The binder covers a patch of bacterial tRNA(adenine(34)) deaminase made up of a largely nonpolar helix face near the C terminus, the glycine-containing loop after it, and a neighboring segment that carries an arginine.

Target sequence: MNDEHWMRLALNEAEDAYARGDWPTGAVLVQGGQLLGRGQNRQVSQGDPTLHAEPDALRQAFAAHGPAAAQGATLYCTMEPCPMCAGALKLAGVSTLVLALRHATLRRNDLGDYSIERFCTLTGHAMALRDGVLEADYLALRLRWGGDPVHRQG

The starting design, a 64-residue minibinder: SKNLSPEEKLERAKKQGRFYLKYFRGGDKDMEELEAWLEKNPEKWTDEGVIEKLLEIILRRHRQ

All structures here are predicted, and every change in binding is computed from them rather than measured. Each mutant is compared with its parent, the best design up to that point.

## Mutant 1: I51H+L54A

With I51H+L54A on the binder, predicted affinity drops far below the parent's. In the parent's third helix, I51 rests against target A140 and L143, and L54 also meets L143. The mutant has no reliable bound pose. Adding polarity and removing bulk probably spoils this hydrophobic patch, though neither swap can be blamed individually.

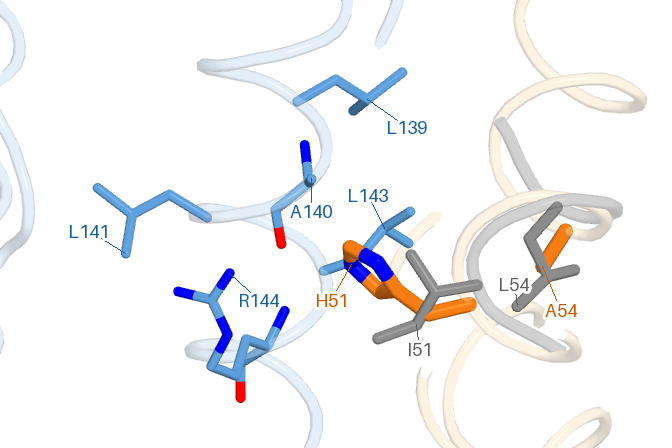
I51H+L54A laid onto the parent's pose near target A140 and L143, with old side chains gray, new ones orange and target residues blue. In every panel, a dashed line is a polar contact in that particular model; the description keeps to bonds found in a majority of the models.

## Mutant 2: Y20A+F24I

The Y20A+F24I mutant is predicted to engage the target more strongly than the parent does. Binder Y20 lies against target G147, and F24 against L106, R142 and L143. Their smaller replacements only graze the surface, while binder R63 gains a salt bridge to target E135. Shedding the rings may let the binder settle more comfortably. Both swaps are carried forward.

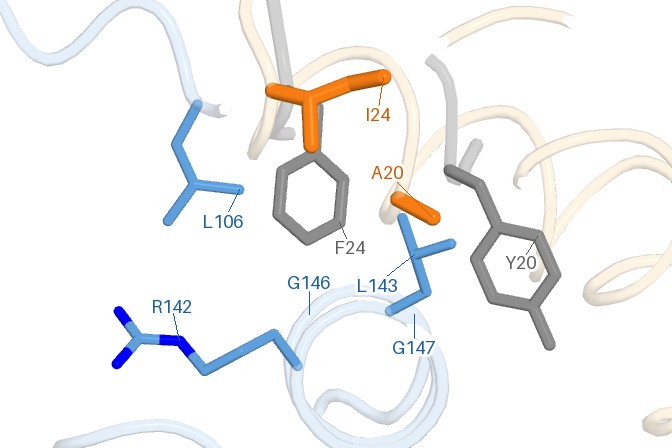
Y20A+F24I beside target L106, R142, L143 and G147.

## Mutant 3: I24F

I24F likely makes a poorer binder than the parent. The restored ring contacts target L106, L139, R142 and L143, so touching more surface evidently isn't enough. Because A20 stays, this isolates a preference for isoleucine at 24, perhaps because it suits the binder loop's shape.

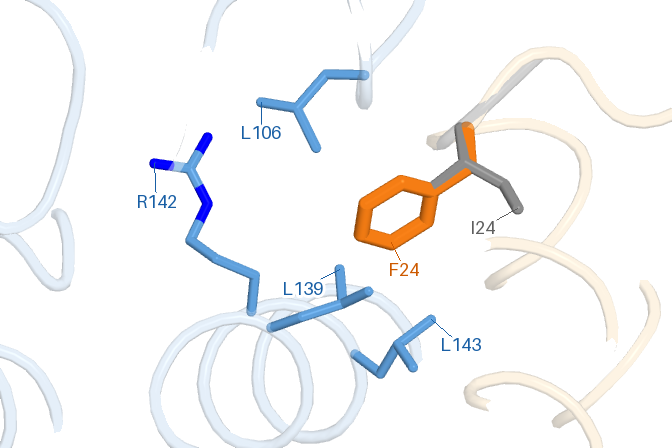
I24F among target L106, L139, R142 and L143.

## Mutant 4: R61A

In terms of predicted binding, R61A is neither a gain nor a loss. Binder R61 hydrogen-bonds to the target's T105 backbone but lies against the like-charged R107. Alanine gives up both the bond and the repulsion, and binder D30 picks up a salt bridge to R107. These effects may cancel, and the parent keeps R61.

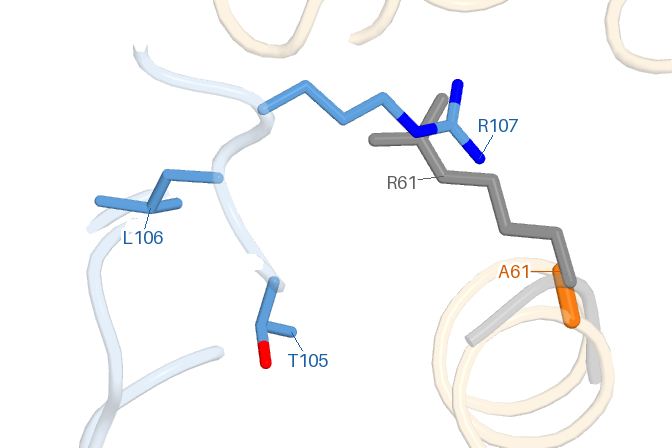
R61A near target T105, L106 and R107.

## Mutant 5: G26W

With G26W installed, the design is expected to be a far inferior binder. G26 sits in a binder loop, just brushing target R107, and the mutant cannot be placed with confidence. The loop may need glycine's backbone freedom, or simply lack room for an indole.

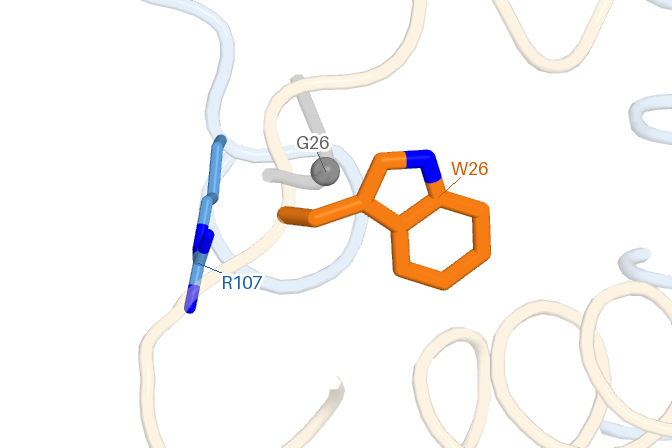
G26W laid onto the parent's pose next to target R107.

## Mutant 6: H62L

The binder bearing H62L is predicted to stick much worse than the parent. H62, late in helix 3, contacts target A104 and T105 and hydrogen-bonds to the latter. Leucine's side chain cannot make that bond, a plausible cause, although there is no dependable mutant pose to inspect.

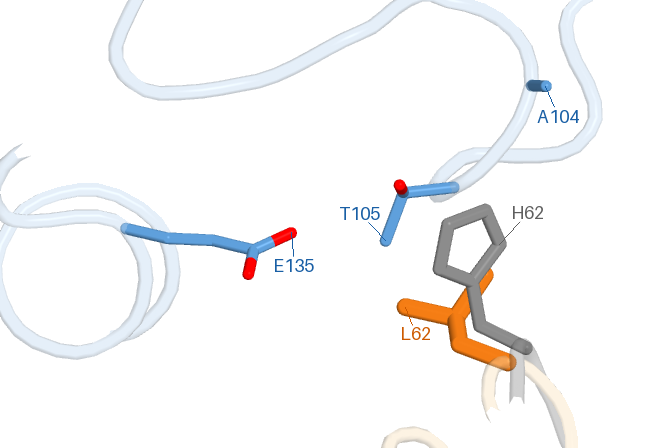
H62L overlaid on the parent's pose, with target A104, T105 and E135.

## Mutant 7: L54F

L54F sharply lowers computed affinity relative to the parent. Binder L54 leans on target L143, whereas the phenylalanine version finds no convincing pose. Both side chains are hydrophobic, so the trouble is probably the ring's size or shape.

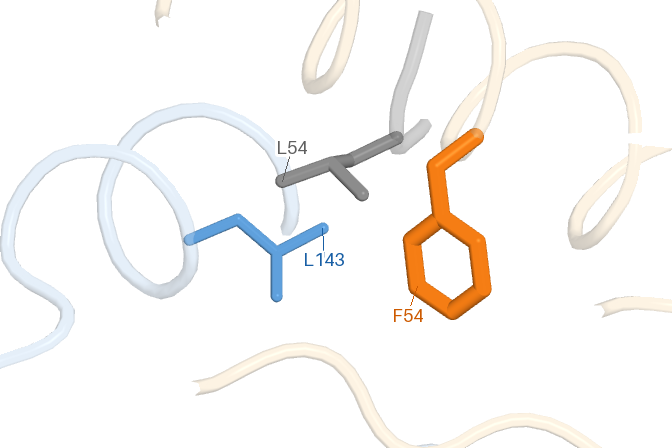
L54F beside target L143.

## Mutant 8: D30I

The D30I mutant engages the target more strongly than the parent in the prediction. Neither residue at this helix 2 position holds a steady target contact, so the effect looks indirect. Binder F19 gains contact with target W145 and G146, and binder Y23 forms a backbone-to-backbone hydrogen bond with target R107. Meanwhile Y23 leaves target W145, and binder R25 stops resting on target R107 and N109. The loop may be settling differently, and D30I is kept.

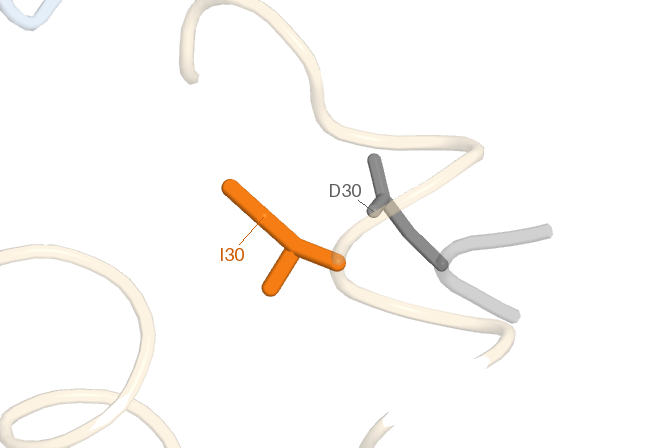
D30I, with no target residue close enough to draw.

## Mutant 9: L55V

L55V is likely a better binder than the parent, by the computation. In helix 3, L55 covers target L139, A140 and L143, while valine covers A136, L139 and A140. A shorter nonpolar side chain may fit more snugly against these small alanines. V55 joins the parent.

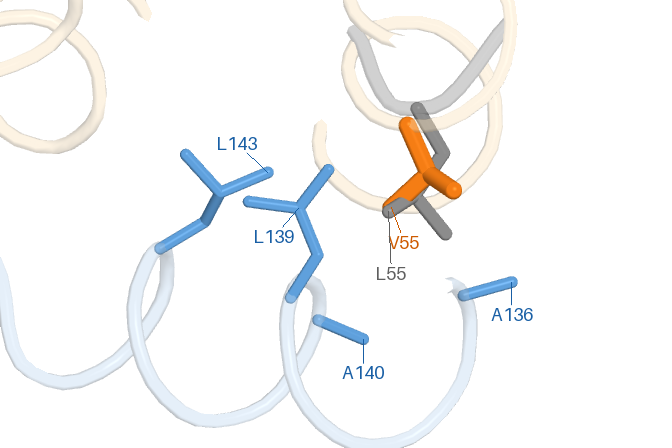
L55V facing target A136, L139, A140 and L143.

## Mutant 10: A20I

For modelled binding, A20I is a big step backward from the parent. Binder A20 now sits against target L143, and isoleucine reaches G147 as well. Binder I24 gains a backbone hydrogen bond to target R107, but F19 loses target W145, and Y23 loses target G147 and D148. The added bulk seems to lever these aromatics away.

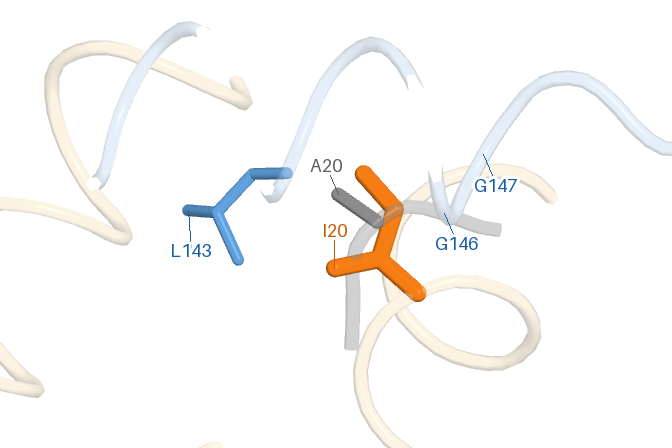
A20I beside target L143, G146 and G147.

## Mutant 11: L59E

With L59E in place, expect a much weaker binder. Binder L59 lies across target E135, A136 and L139. Glutamate keeps only the packing against A136 and brings its negative charge near E135, while binder Y23 loses target D148. Repulsion and lost hydrophobic cover probably both contribute.

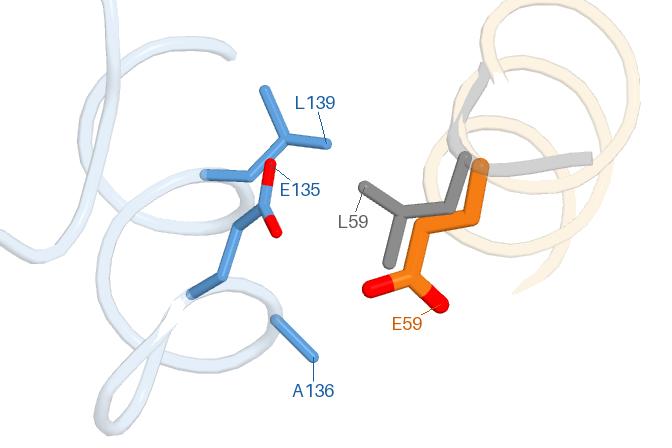
L59E opposite target E135, A136 and L139.

## Mutant 12: I24V

The binder carrying I24V is modelled as sticking worse than the parent. In the current parent, I24 presses on target L143, but valine only skims that residue and T105 through R107. Being a carbon shorter apparently leaves it without enough reach.

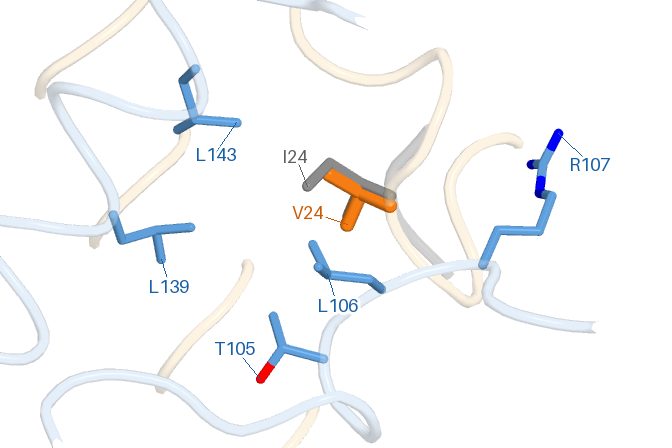
I24V near target T105, L106, R107 and L143.

## Mutant 13: Y23I

Y23I brings a large decrease in predicted affinity. Binder Y23 spreads over target G146, G147, D148, P149 and R152, while its backbone bonds to that of R107. No trustworthy pose emerges with isoleucine. A flat ring probably suits the exposed backbone of this target loop better than a branched chain does.

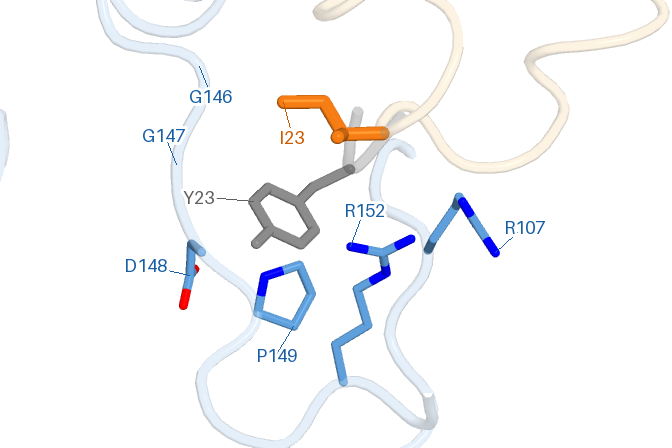
Y23I laid onto the parent's pose, with target R107, G146 through P149, and R152.

## Mutant 14: F19Y+Y23K

The F19Y+Y23K mutant is predicted to engage far less strongly than the parent. The binder shifts, and both positions leave the target loop around G146: Y19 meets target T105 and R107, and K23 hardly reaches T105. Binder R25 also loses its hydrogen bonds to target A104 and T105. Removing the ring at 23 is a reasonable suspect given Y23I, but the two swaps are not separated here.

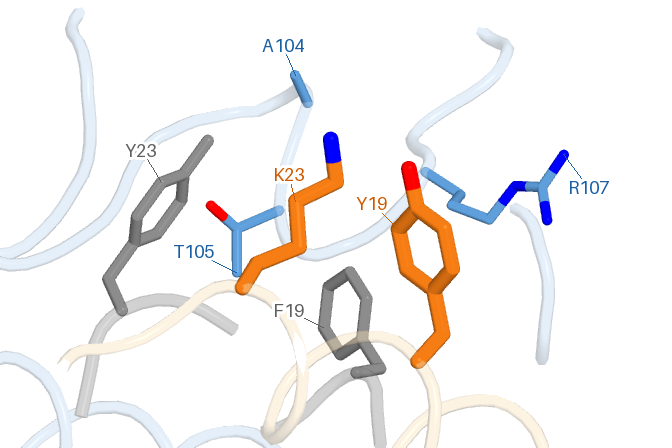
F19Y+Y23K with the parent laid onto the new pose, near target A104, T105 and R107.

## Mutant 15: K22D

K22D is predicted to give a poorer binder than the parent. Binder K22 makes only glancing contact, whereas aspartate gains a salt bridge to target R152 and a backbone hydrogen bond to R107. However, binder F19 trades target W145 and G146 for R152, and Y23 trades target G147 for W145. Rearranging the aromatics may cost more than the new bonds return.

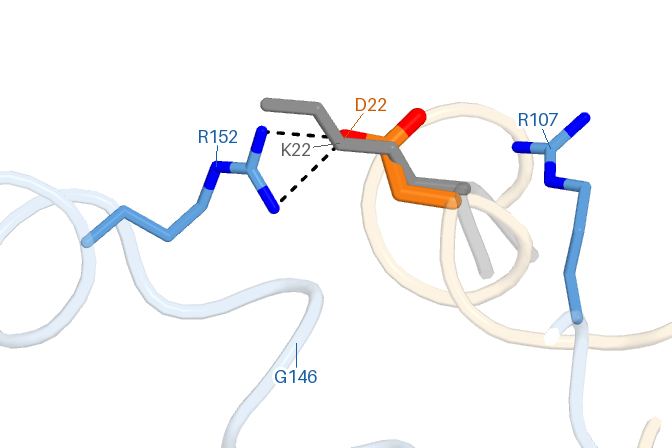
K22D with target R107, G146 and R152.

## Mutant 16: I24Q

In computed binding, I24Q comes out about level with the parent. Glutamine exchanges packing against target L143 for a hydrogen bond to the L106 backbone. Binder R25 moves its hydrogen bonding from target A104 and T105 to R107, and binder Y23 loses its backbone bond there. It looks like an even trade, and I24 stays.

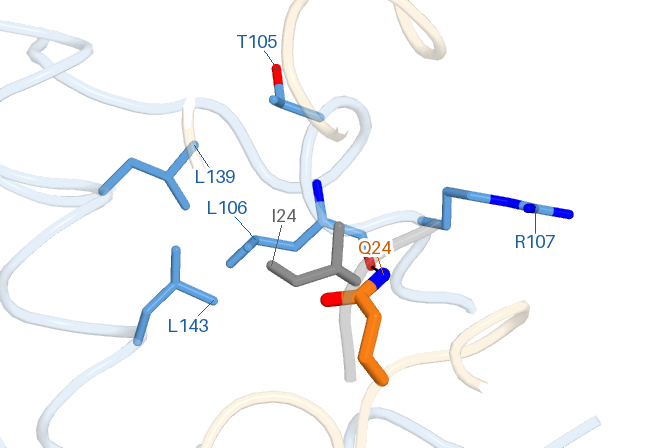
I24Q beside target L106, R107 and L143.

## Mutant 17: I51T+I58Q

With I51T+I58Q installed, the binder is expected to prove far inferior to the parent. Binder I51 contacts target A140, L143 and R144, of which threonine keeps only A140. Binder I58 lies on target L139 and L143, while glutamine makes only faint contacts. The pose shifts, and binder I24 loses L143 too. Uncovering that leucine is a likely cause, though each swap's share is unknown.

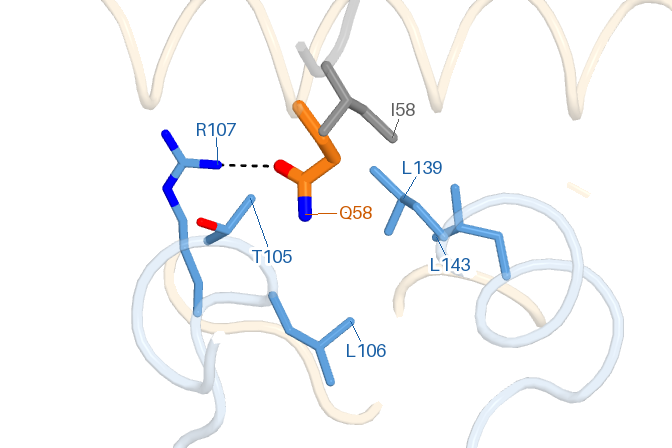
I58Q near target T105, L106, R107, L139 and L143.

## The resulting design

The best design in the series carries Y20A+F24I+D30I+L55V. It is predicted to bind far better than the start, and its interface is modelled with confidence.

Final sequence: SKNLSPEEKLERAKKQGRFALKYIRGGDKIMEELEAWLEKNPEKWTDEGVIEKLVEIILRRHRQ

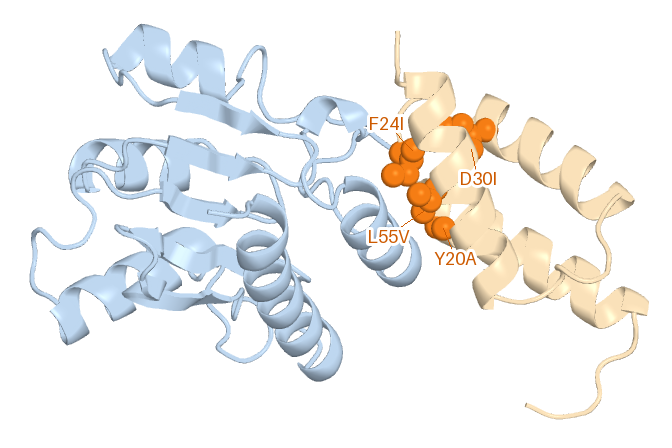
The whole final complex, with the target pale blue, the binder pale orange and side chains that differ from the start as orange spheres.

Against the target helix from A136 to L143, the predictions favor a closely fitted aliphatic face: binder I51, V55, I58 and L59, with leucine retained at 54. Over target W145 and the following loop, they favor aromatic F19 and Y23 beside a small A20.

Binder position 24 does best with isoleucine or glutamine, ahead of both valine and phenylalanine. Near target A104 to R107, binder Y23 and R25 supply hydrogen bonds to the backbone, and G26 and H62 are worth keeping. Away from the contact surface, isoleucine is preferred to aspartate at 30.

The predictions argue against extra bulk at binder positions 20, 26 and 54, polar swaps across the nonpolar face of helix 3, a negative charge facing target E135, and new contacts that displace the binder's aromatics from the target loop.